Researcher: The target is a thioredoxin family protein from Candidatus Methanofastidiosa, and the binder is an antibody Fv with a heavy chain (HC) and a light chain (LC).

Target sequence: MEFYGAECPTCKEMEKHLLKLKEVEGIEVTQFEVWHNSINQSIMMKYAKSRCMGVPFLFNKKNETFLCGLHDYESVKNWAKGVKE

Starting antibody, HC then LC: VH: QVQLVQSGAEVKKPGSSVKVSCKASGGDLGGHATSWVRQAPGQGLEWMGGIKPKLERRNYAQKFQGRVTITADESTSTAYMELSSLRSEDTAVYYCARHTKPFSSDFYFDVWGQGTMVTVSS VL: QSVLTQPPSVSGAPGQRVTISCTGGNSNIIKYAAVHWYQQLPGAAPKLLIYGNNFKDSGVPDRFSGSQSGTSASLAITGLQADDEADYYCQSVDNNTQTVFFGGGTQLTVL

Folding the sequences together gives this model.
């Protein structure tokens, strides 16, 4: 899952990584816009407590690993594939 | 349009505490994080900490850990910063500042209070 | 040491262009987080100029611009005016510690 803001500059950079992840690895990340969607804000609050103060926020429900803020493509790929970091 | 109005200037003795208030008018604090930033005379801006009420999170700069307490009262739209064990080096203007979005790692401060001068002298 | 490094001062003549750098050093903070810029006029609270590396706040003249590349960000002021004389601060965050950092500030003098 990715939580993002539509006007968030670092979220726009993360989008490039998610597009590359889909094209190269075939992995698609479900995205939730939280700056203009109150339902998605409530979803984000459930997972972001104690982990992250804001978007972009990546969370894996299966293993509870996360990335808080912008990271490079290799970190995003490792997170998506379940590689320990 | 949101405005942040801070409490008035204070003169304190070393070893005492100060509590500065920051009231939002024309809006509220509920959805926005609030930070406290100080500036000693002739010096730069120094972030002290912040509160994100919706995430029930408080973060403090390591330098102030154990001496600063940041709180918010949603019913009065007021944030507070309390600094204990005051020293002469704590003489500064203390600003409250609002973050633009509640859930943003793009932390920028779009609204600033007028500042509160705190003087620590014997 | 400040995590964000700015030159202590810059100067320019009216009508000229100046740039103010902001460098994240070894932490790579600027590489992974947006940089924001503030103007502080004498005796006043800071005022937001640029957010998200290159977005101007409402009412900021077009002659102010921001950019980011690698571990460095820059504020550019073209058509320099006397009332641009102020202190300028860059600001970012460390996403790992969720800590806010300001640069040391740059005093702009208009000659």
């Amino acid at each position: 899952m990715e939580f993002y803001g539509a006007e968030c500059p670092t979220c726009k950079e993360m989008e490039k990584h998610l597009l590359k992840l889909k094209e190269v690895e075939g992995i698609e990340v479900t995205q939730f816009e939280v700056w203009h969607n109150s339902i998605n804000q409530s979803i984000m609050m459930k997972y972001a407590k104690s982990r992250c103060m804001g978007v972009p926020f990546l969370f894996n429900k299966k293993n509870e690993t996360f990335l808080c803020g912008l990271h490079d493509y290799e970190s995003v790929k490792n997170w998506a594939k379940g590689v320990k970091e | 349009q949101v405005q942040l109005v801070q409490s008035g200037a204070e003169v304190k003795k070393p070893g005492s505490s100060v509590k500065v208030s920051c009231k939002a008018s024309g809006g509220d604090l509920g959805g926005h994080a609030t930070s406290w930033v100080r500036q000693a005379p002739g010096q730069g801006l120094e972030w002290m900490g912040g509160i994100k009420p919706k995430l029930e999170r408080r973060n403090y700069a390591q330098k102030f850990q154990g001496r600063v307490t940041i709180t918010a009262d949603e019913s009065t739209s007021t944030a507070y910063m309390e600094l204990s064990s005051l020293r002469s080096e704590d003489t500064a203007v203390y600003y409250c500042a609002r973050h633009t979005k509640p859930f943003s790692s793009d932390f920028y401060f779009d609204v600033w209070g007028q500042g509160t001068m705190v003087t620590v002298s014997s | 040491q400040s995590v964000l490094t700015q030159p202590p001062s810059v100067s320019g003549a009216p009508g000229q262009r100046v740039t103010i750098s902001c460098t994240g050093g070894n932490s790579n903070i600027i590489k992974y987080a947006a940089v924001h810029w503030y103007q502080q006029l004498p005796g006043a609270a800071p005022k937001l100029l640029i957010y998200g590396n290159n977005f101007k706040d409402s009412g900021v003249p077009d002659r102010f611009s921001g950019s980011q590349s690698g571990t460095s960000a820059s504020l550019a002021i073209t058509g320099l005016q006397a009332d641009d004389e102020a202190d300028y601060y860059c600001q970012s965050v460390d996403n790992n510690t969720q800590t806010v950092f300001f640069g040391g500030g740059t005093q702009l003098t208009v000659l």

Modeller: The structures and binding outcomes discussed here all come from a structure prediction model; none is a laboratory measurement.

Researcher: The first candidate carries two HC mutations, phenylalanine 103 to leucine and serine 105 to alanine. In the starting design, HC Phe103 packs against the target's Gln41, Met44 and Met45, while the HC Ser105 side chain hydrogen-bonds to the backbone of target Val55. Weaker or stronger: the binder with both changes?

Modeller: Stronger, by prediction, so this candidate becomes the reference. Counting sequentially along each chain, HC Leu103 still packs on target Gln41 and adds a backbone hydrogen bond to Trp35. HC Ala105 loses the side-chain hydrogen bond but keeps the backbone pairing with Val55. A smaller greasy side chain at 103 may fit this surface better than a bulky ring, though the two mutations aren't separated.

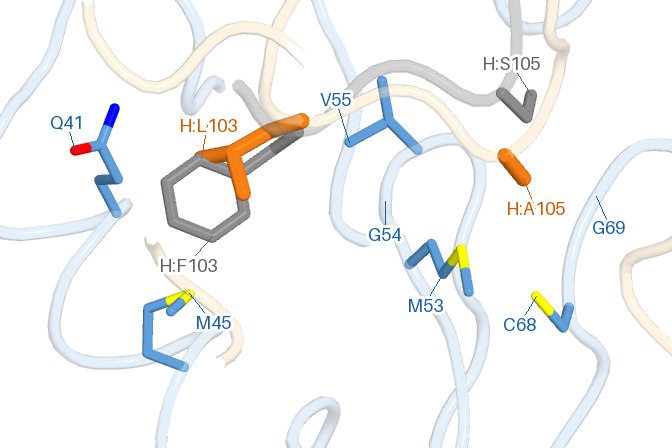
HC phenylalanine 103 to leucine and serine 105 to alanine, near target Gln41, Met45 and Val55, with the old side chains gray, the new ones orange and the target's residues blue. These views use one predicted model apiece and draw its polar contacts as dashes; some don't hold up in repeat predictions, and the text doesn't count them.

Researcher: Next, HC arginine 57 to tryptophan with HC aspartate 106 to glutamate. Arg57 only grazes the target's Lys49 and Met53, and Asp106 rests on target Thr10. Would this pair make the binder better?

Modeller: Probably not; predicted binding looks about unchanged, and the reference stays. HC Trp57 does pack on target Cys52 and Met53, and HC Glu106 keeps its contact with Thr10. But the whole pose shifts, and LC Tyr51 and LC Gln98 lose their packing on target Pro9 and Met53. Gains and losses may roughly cancel.

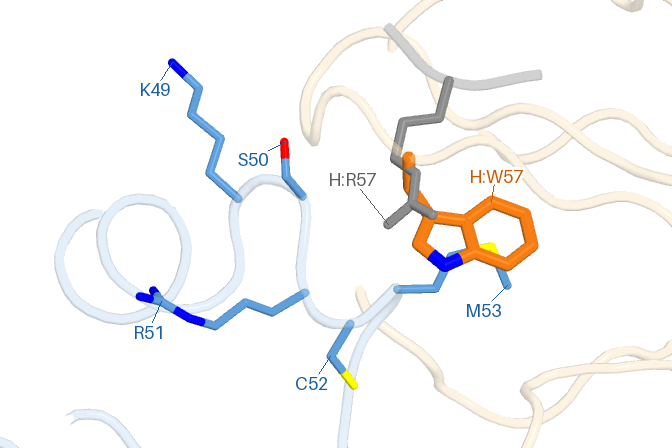
HC arginine 57 to tryptophan, beside target Lys49, Cys52 and Met53.

Researcher: Take the same position alone: HC arginine 57 to methionine, replacing that same loosely placed Arg57. Explain how it changes binding to the target.

Modeller: It boosts predicted binding, and the candidate becomes the reference. HC Met57 now packs along target Ser50, Arg51, Cys52 and Met53. Nearby, HC Leu55 gains packing on Ala48 and a backbone hydrogen bond with Ser50, and HC Glu56 reaches Lys49. An uncharged, flexible side chain probably suits this partly greasy stretch better than arginine does.

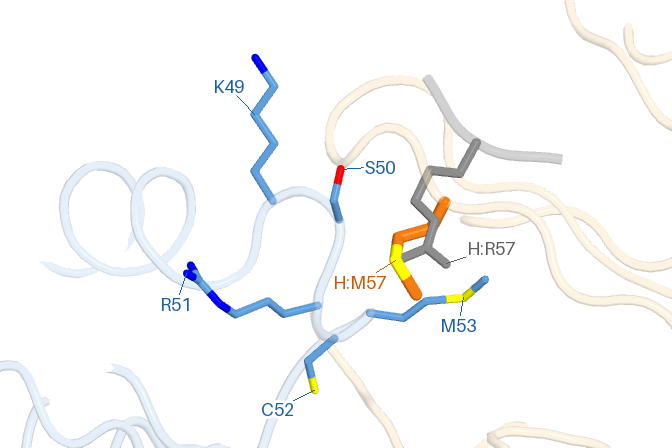
HC arginine 57 to methionine, beside target Ser50, Arg51, Cys52 and Met53.

Researcher: Now one mutation in each chain: HC glycine 50 to aspartate and LC asparagine 95 to glutamate. Gly50 makes only slight contact with target Met53. LC Asn95 packs on target Gly69, and its side chain hydrogen-bonds to the backbone of Leu70. Should this pair be avoided?

Modeller: Yes, predicted binding drops sharply, and the reference stays. The model settles on no dependable arrangement, so there are no new contacts to read. Both mutations add negative charge, which may be poorly tolerated here, but nothing shows which one does the harm.

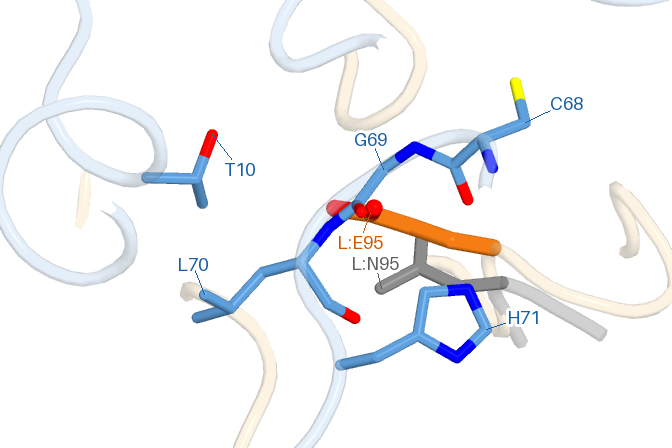
LC asparagine 95 to glutamate, laid onto the reference pose near target Gly69 and Leu70.

Researcher: Another pair: HC leucine 55 to serine and LC glutamine 98 to methionine. HC Leu55 packs on target Met45, Ala48 and Met53 and shares a backbone hydrogen bond with Ser50. The LC Gln98 side chain hydrogen-bonds to the backbone of Arg51 and packs on Cys68. Predict the outcome on complex formation with the target.

Modeller: Complex formation is predicted to be disfavoured, and the reference stays. HC Ser55 is left just brushing target Lys49, and LC Met98 has only a faint contact with Cys68. HC Glu56 also loses its salt bridge with Lys49. Small, polar serine can't replace leucine's greasy contact, and methionine can't replace glutamine's side-chain hydrogen bond; either loss could contribute.

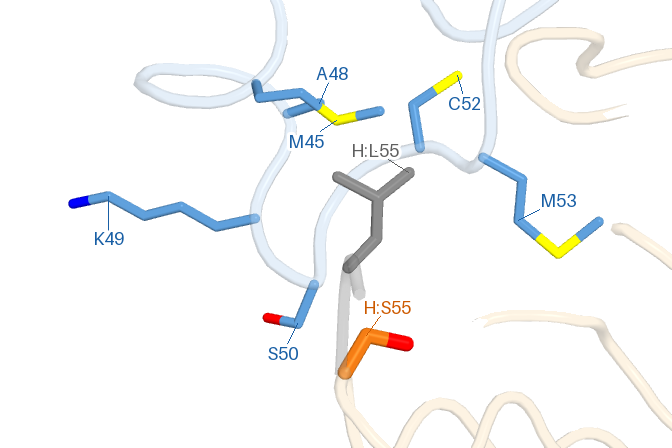
HC leucine 55 to serine, near target Met45, Ala48, Lys49 and Met53.

Researcher: Back to HC 57, with methionine 57 to lysine, plus HC serine 104 to aspartate. Met57 covers target Ser50 through Met53, and Ser104 shares a backbone hydrogen bond with Met53. Weaker or stronger?

Modeller: Weaker, by prediction; the reference stays. HC Lys57 keeps only its packing on target Met53. HC Asp104 packs on Trp35, but HC Leu55 loses Ala48 and its hydrogen bond with Ser50, and HC Glu56 lets go of Lys49. Swapping a greasy side chain for a charged one is a plausible cause, but the pair leaves that open.

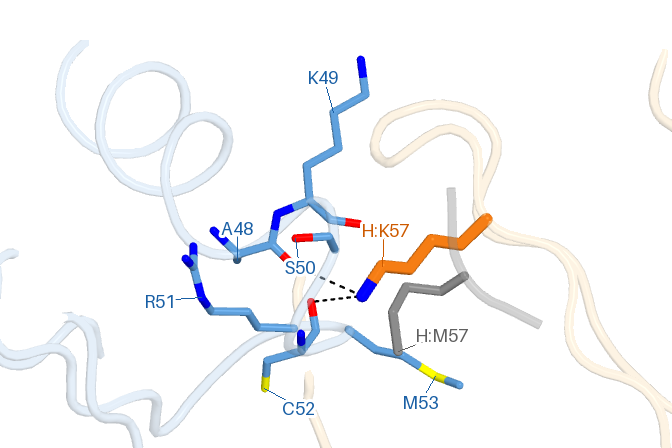
HC methionine 57 to lysine, beside target Ser50, Arg51, Cys52 and Met53.

Researcher: Then two neighbours in the HC's third loop: leucine 103 to serine and serine 104 to leucine. Leu103 packs on target Gln41 and Met45 and forms backbone hydrogen bonds with Trp35 and Val55; Ser104 pairs through its backbone with Met53. Would this make the binder better?

Modeller: Probably not; it looks far worse in the prediction, and the reference stays. No reliable placement of the antibody emerges, so the new contacts are unknown. The pair moves the greasy side chain one position along and leaves a small polar one at 103, which probably disrupts the fit.

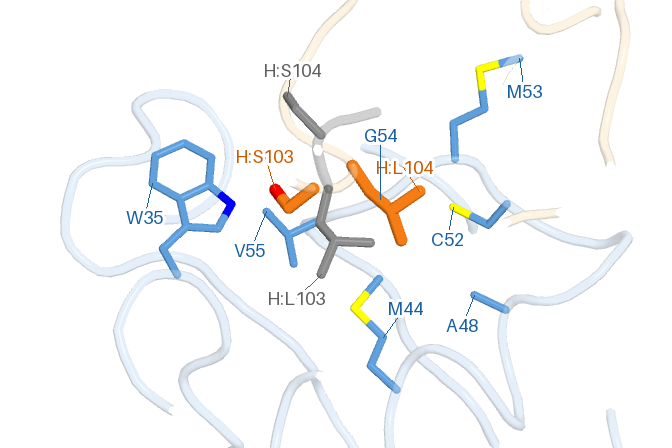
HC leucine 103 to serine and serine 104 to leucine, laid onto the reference pose near target Trp35, Met44, Met53 and Val55.

Researcher: HC methionine 57 to lysine again, now with LC tyrosine 32 to leucine. Met57 has the same broad contact as before, and LC Tyr32 packs on target Asp72. Explain how this changes binding to the target.

Modeller: It erodes predicted binding, so the reference stays. HC Lys57 merely skims target Ser50, and the neighbouring HC Leu55 and Glu56 contacts disappear again. LC Leu32 moves to His71, while LC Gln98 gains packing on Met53. Lysine's charge again looks ill-suited to the place methionine fills, though the LC mutation may add to the loss.

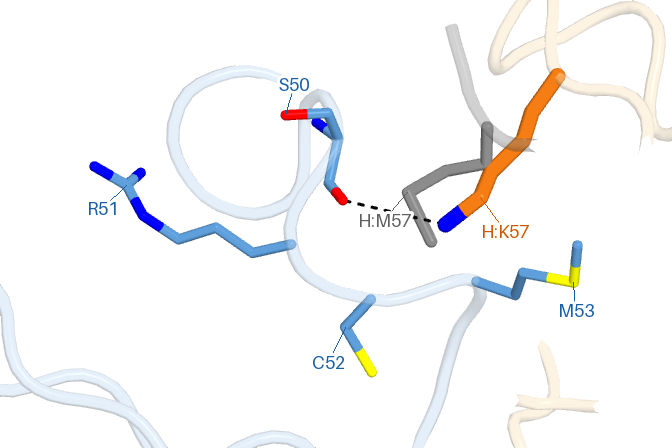
HC methionine 57 to lysine in the candidate that also changes LC Tyr32, beside target Ser50, Arg51, Cys52 and Met53.

Researcher: LC tyrosine 32 to leucine returns, this time with HC lysine 52 to isoleucine. HC Lys52 packs on target Met53, and LC Tyr32 on Asp72. Should this pair be avoided?

Modeller: Yes, predicted binding drops, and the reference stays. HC Ile52 still packs on target Met53, and LC Leu32 again sits on His71 instead of Asp72. HC Leu103 gains Met44 but loses its backbone hydrogen bond to Trp35, which HC Pro102 takes up. These mixed changes don't clearly explain the drop.

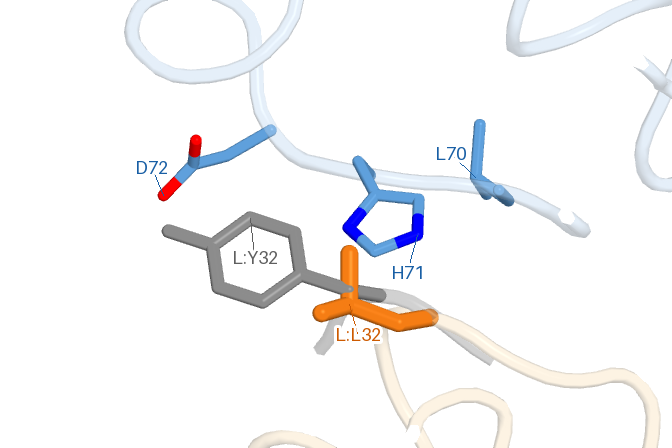
LC tyrosine 32 to leucine, near target Leu70, His71 and Asp72.

Researcher: Next, HC tyrosine 108 to serine and LC phenylalanine 55 to arginine. HC Tyr108 has no lasting target contact; LC Phe55 packs on target Pro9. Predict the outcome on complex formation.

Modeller: Complex formation is predicted to be favoured, and this candidate becomes the reference. HC Ser108 still makes no lasting contact. LC Arg55 lies near target Lys12, a like charge that should not help by itself. Elsewhere, HC Asp106 gains a hydrogen bond to Thr10. The contacts don't settle which mutation matters, or why.

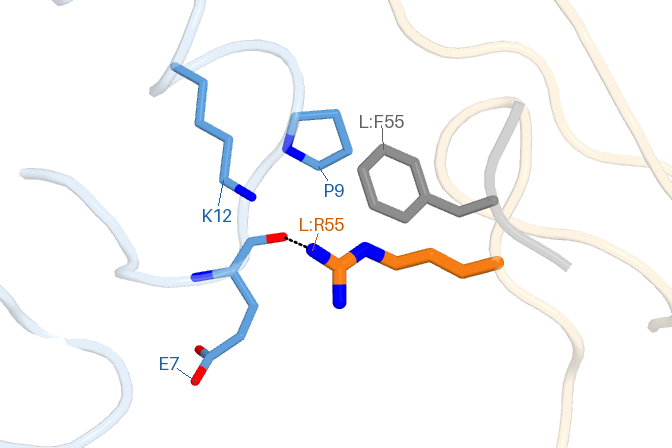
LC phenylalanine 55 to arginine, near target Glu7, Pro9 and Lys12.

Researcher: Two more in the HC's third loop: alanine 105 to tryptophan and aspartate 106 to lysine. Ala105 pairs through its backbone with target Val55, and Asp106 packs on and hydrogen-bonds to Thr10. Weaker or stronger?

Modeller: Much weaker, by prediction; the reference stays. The model offers no trustworthy pose, so any new contacts are guesswork. Tryptophan is far bulkier than alanine, and lysine reverses the charge at 106; either could be enough to upset the loop.

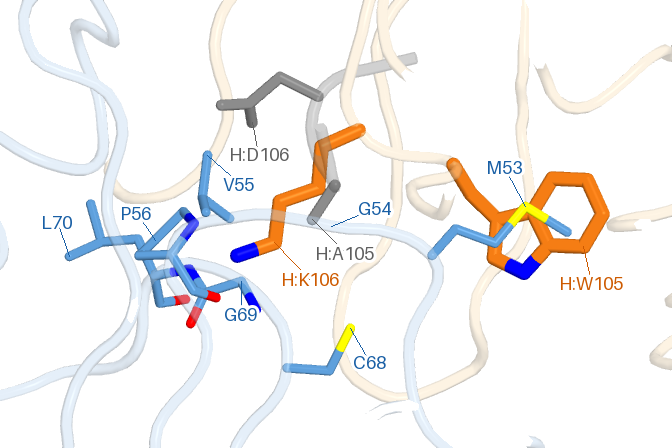
HC alanine 105 to tryptophan and aspartate 106 to lysine, laid onto the reference pose near target Gly54, Val55 and Pro56.

Researcher: What about HC alanine 105 to proline with LC asparagine 96 to tyrosine? Ala105 has that backbone pairing with Val55, while LC Asn96 is only lightly in touch with target His71. Would this make the binder better?

Modeller: Probably not; it looks far worse in the prediction, and the reference stays. Once more the antibody finds no firm position on the target. Proline lacks the backbone N–H that other residues have, so it may weaken the pairing at 105, but the LC mutation can't be ruled out.

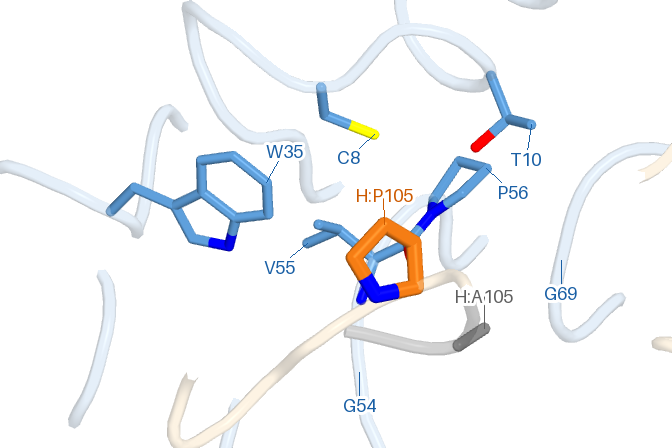
HC alanine 105 to proline, laid onto the reference pose near target Trp35, Gly54 and Val55.

Researcher: HC serine 104 to aspartate now comes alone. In the current reference, Ser104 has only slight contact with target Trp35, Met53, Gly54 and Val55. Explain how it changes binding to the target.

Modeller: It boosts predicted binding, and the candidate becomes the reference. HC Asp104 packs on target Trp35 and shares a backbone hydrogen bond with Met53. HC Leu103 gains packing on Met45, and the LC Gln98 side chain gains a hydrogen bond to the backbone of Met53. The larger side chain probably helps fill the space beside Trp35. The result also makes lysine 57 the likelier culprit in the earlier candidate that paired it with this mutation.

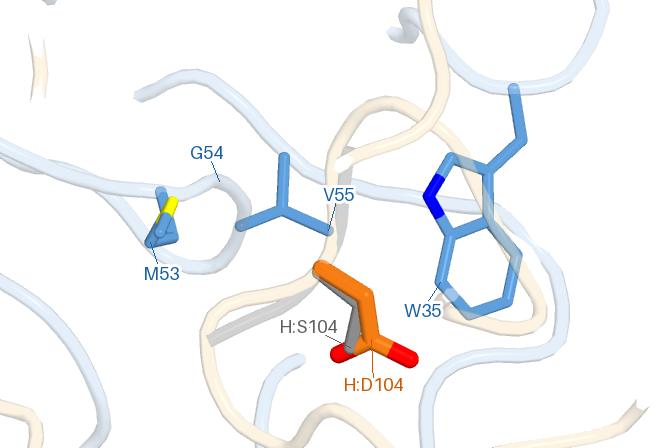
HC serine 104 to aspartate, near target Trp35, Met53, Gly54 and Val55.

Researcher: And HC aspartate 104 to tyrosine, again alone? Asp104 has the Trp35 packing and Met53 pairing just described. Should it be avoided?

Modeller: Yes, predicted binding drops, and the reference stays. HC Tyr104 keeps both the packing on target Trp35 and the backbone hydrogen bond with Met53, so the listed contacts don't explain the loss. Losing the negative charge or adding bulk may matter.

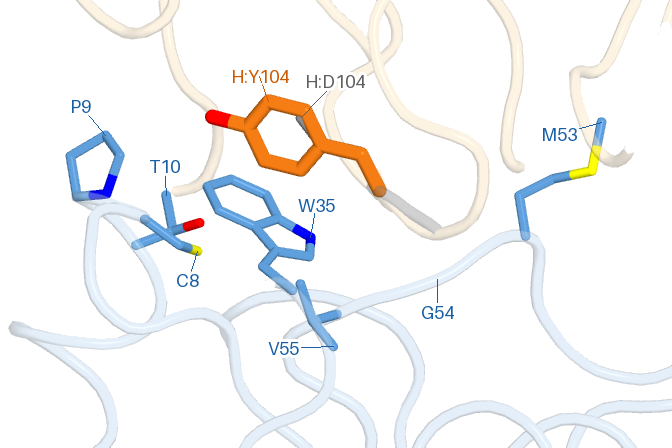
HC aspartate 104 to tyrosine, near target Trp35, Met53 and Val55.

Researcher: Two LC mutations now: glycine 52 to leucine and arginine 55 to alanine. Gly52 just meets target Pro9, and Arg55 packs on Glu7. Predict the outcome on complex formation.

Modeller: Predicted to leave complex formation about unaffected, so the reference stays. LC Leu52 packs on target Pro9 and Trp35, while LC Ala55 has no lasting contact. The new greasy contact may offset the lost one.

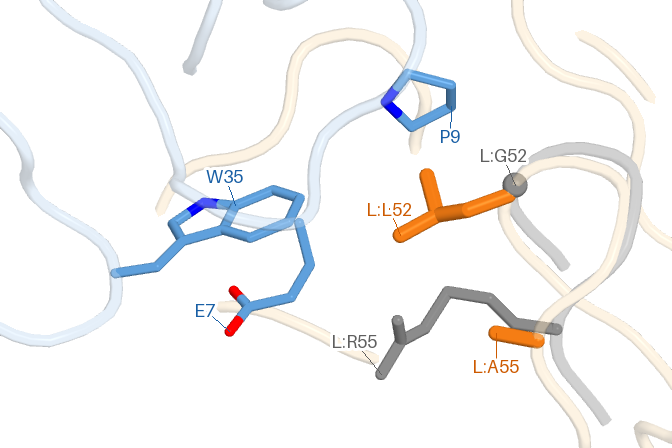
LC glycine 52 to leucine and arginine 55 to alanine, near target Glu7, Pro9 and Trp35.

Researcher: Which design ends up best?

Modeller: The one with HC aspartate 104. It also carries HC Met57, Leu103, Ala105 and Ser108 and LC Arg55, and its predicted binding is far better than the starting design's.

Final antibody, HC then LC: VH: QVQLVQSGAEVKKPGSSVKVSCKASGGDLGGHATSWVRQAPGQGLEWMGGIKPKLEMRNYAQKFQGRVTITADESTSTAYMELSSLRSEDTAVYYCARHTKPLDADFSFDVWGQGTMVTVSS VL: QSVLTQPPSVSGAPGQRVTISCTGGNSNIIKYAAVHWYQQLPGAAPKLLIYGNNRKDSGVPDRFSGSQSGTSASLAITGLQADDEADYYCQSVDNNTQTVFFGGGTQLTVL

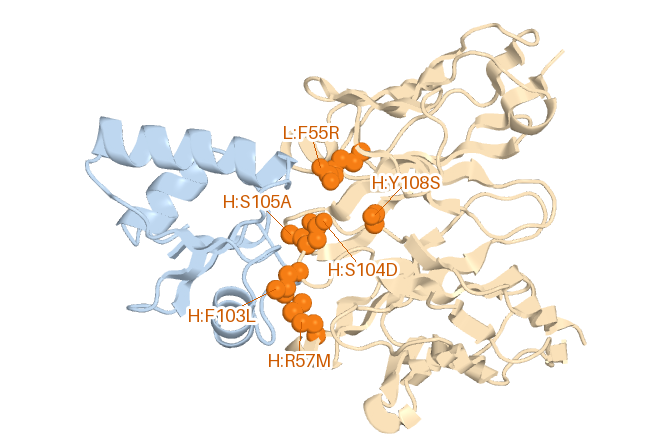
The whole final complex, with the target pale blue, the binder pale orange and the side chains that differ from the start as orange spheres.

Researcher: So what does this target want from a binder?

Modeller: The predictions favor greasy, flexible side chains over the target's methionine-rich patch. HC Leu103 covers Met44 and Met45, HC Leu55 spans Met45, Ala48 and Met53, and HC Met57 lies along Ser50 to Met53. At 57, methionine does better than arginine, tryptophan brings no gain over arginine, and lysine accompanies a loss both times. Serine at 55 or 103 also goes with losses, though always beside another mutation.

At HC 104, aspartate beats both serine and tyrosine in single changes, beside target Trp35. HC 105 seems to want something small that preserves the backbone pairing with Val55; tryptophan and proline both appear in failed pairs. An acidic residue at HC 106 suits Thr10, and HC Glu56 can form a salt bridge with Lys49.

On the LC, polar Gln98 and Asn95 reach the target's backbone and are best kept, as is Tyr32 near Asp72, though none was changed alone. LC 55 looks more tolerant. What to avoid, then, is lysine at HC 57, bulk or proline at HC 105 and, more tentatively, extra negative charge at HC 50 or LC 95.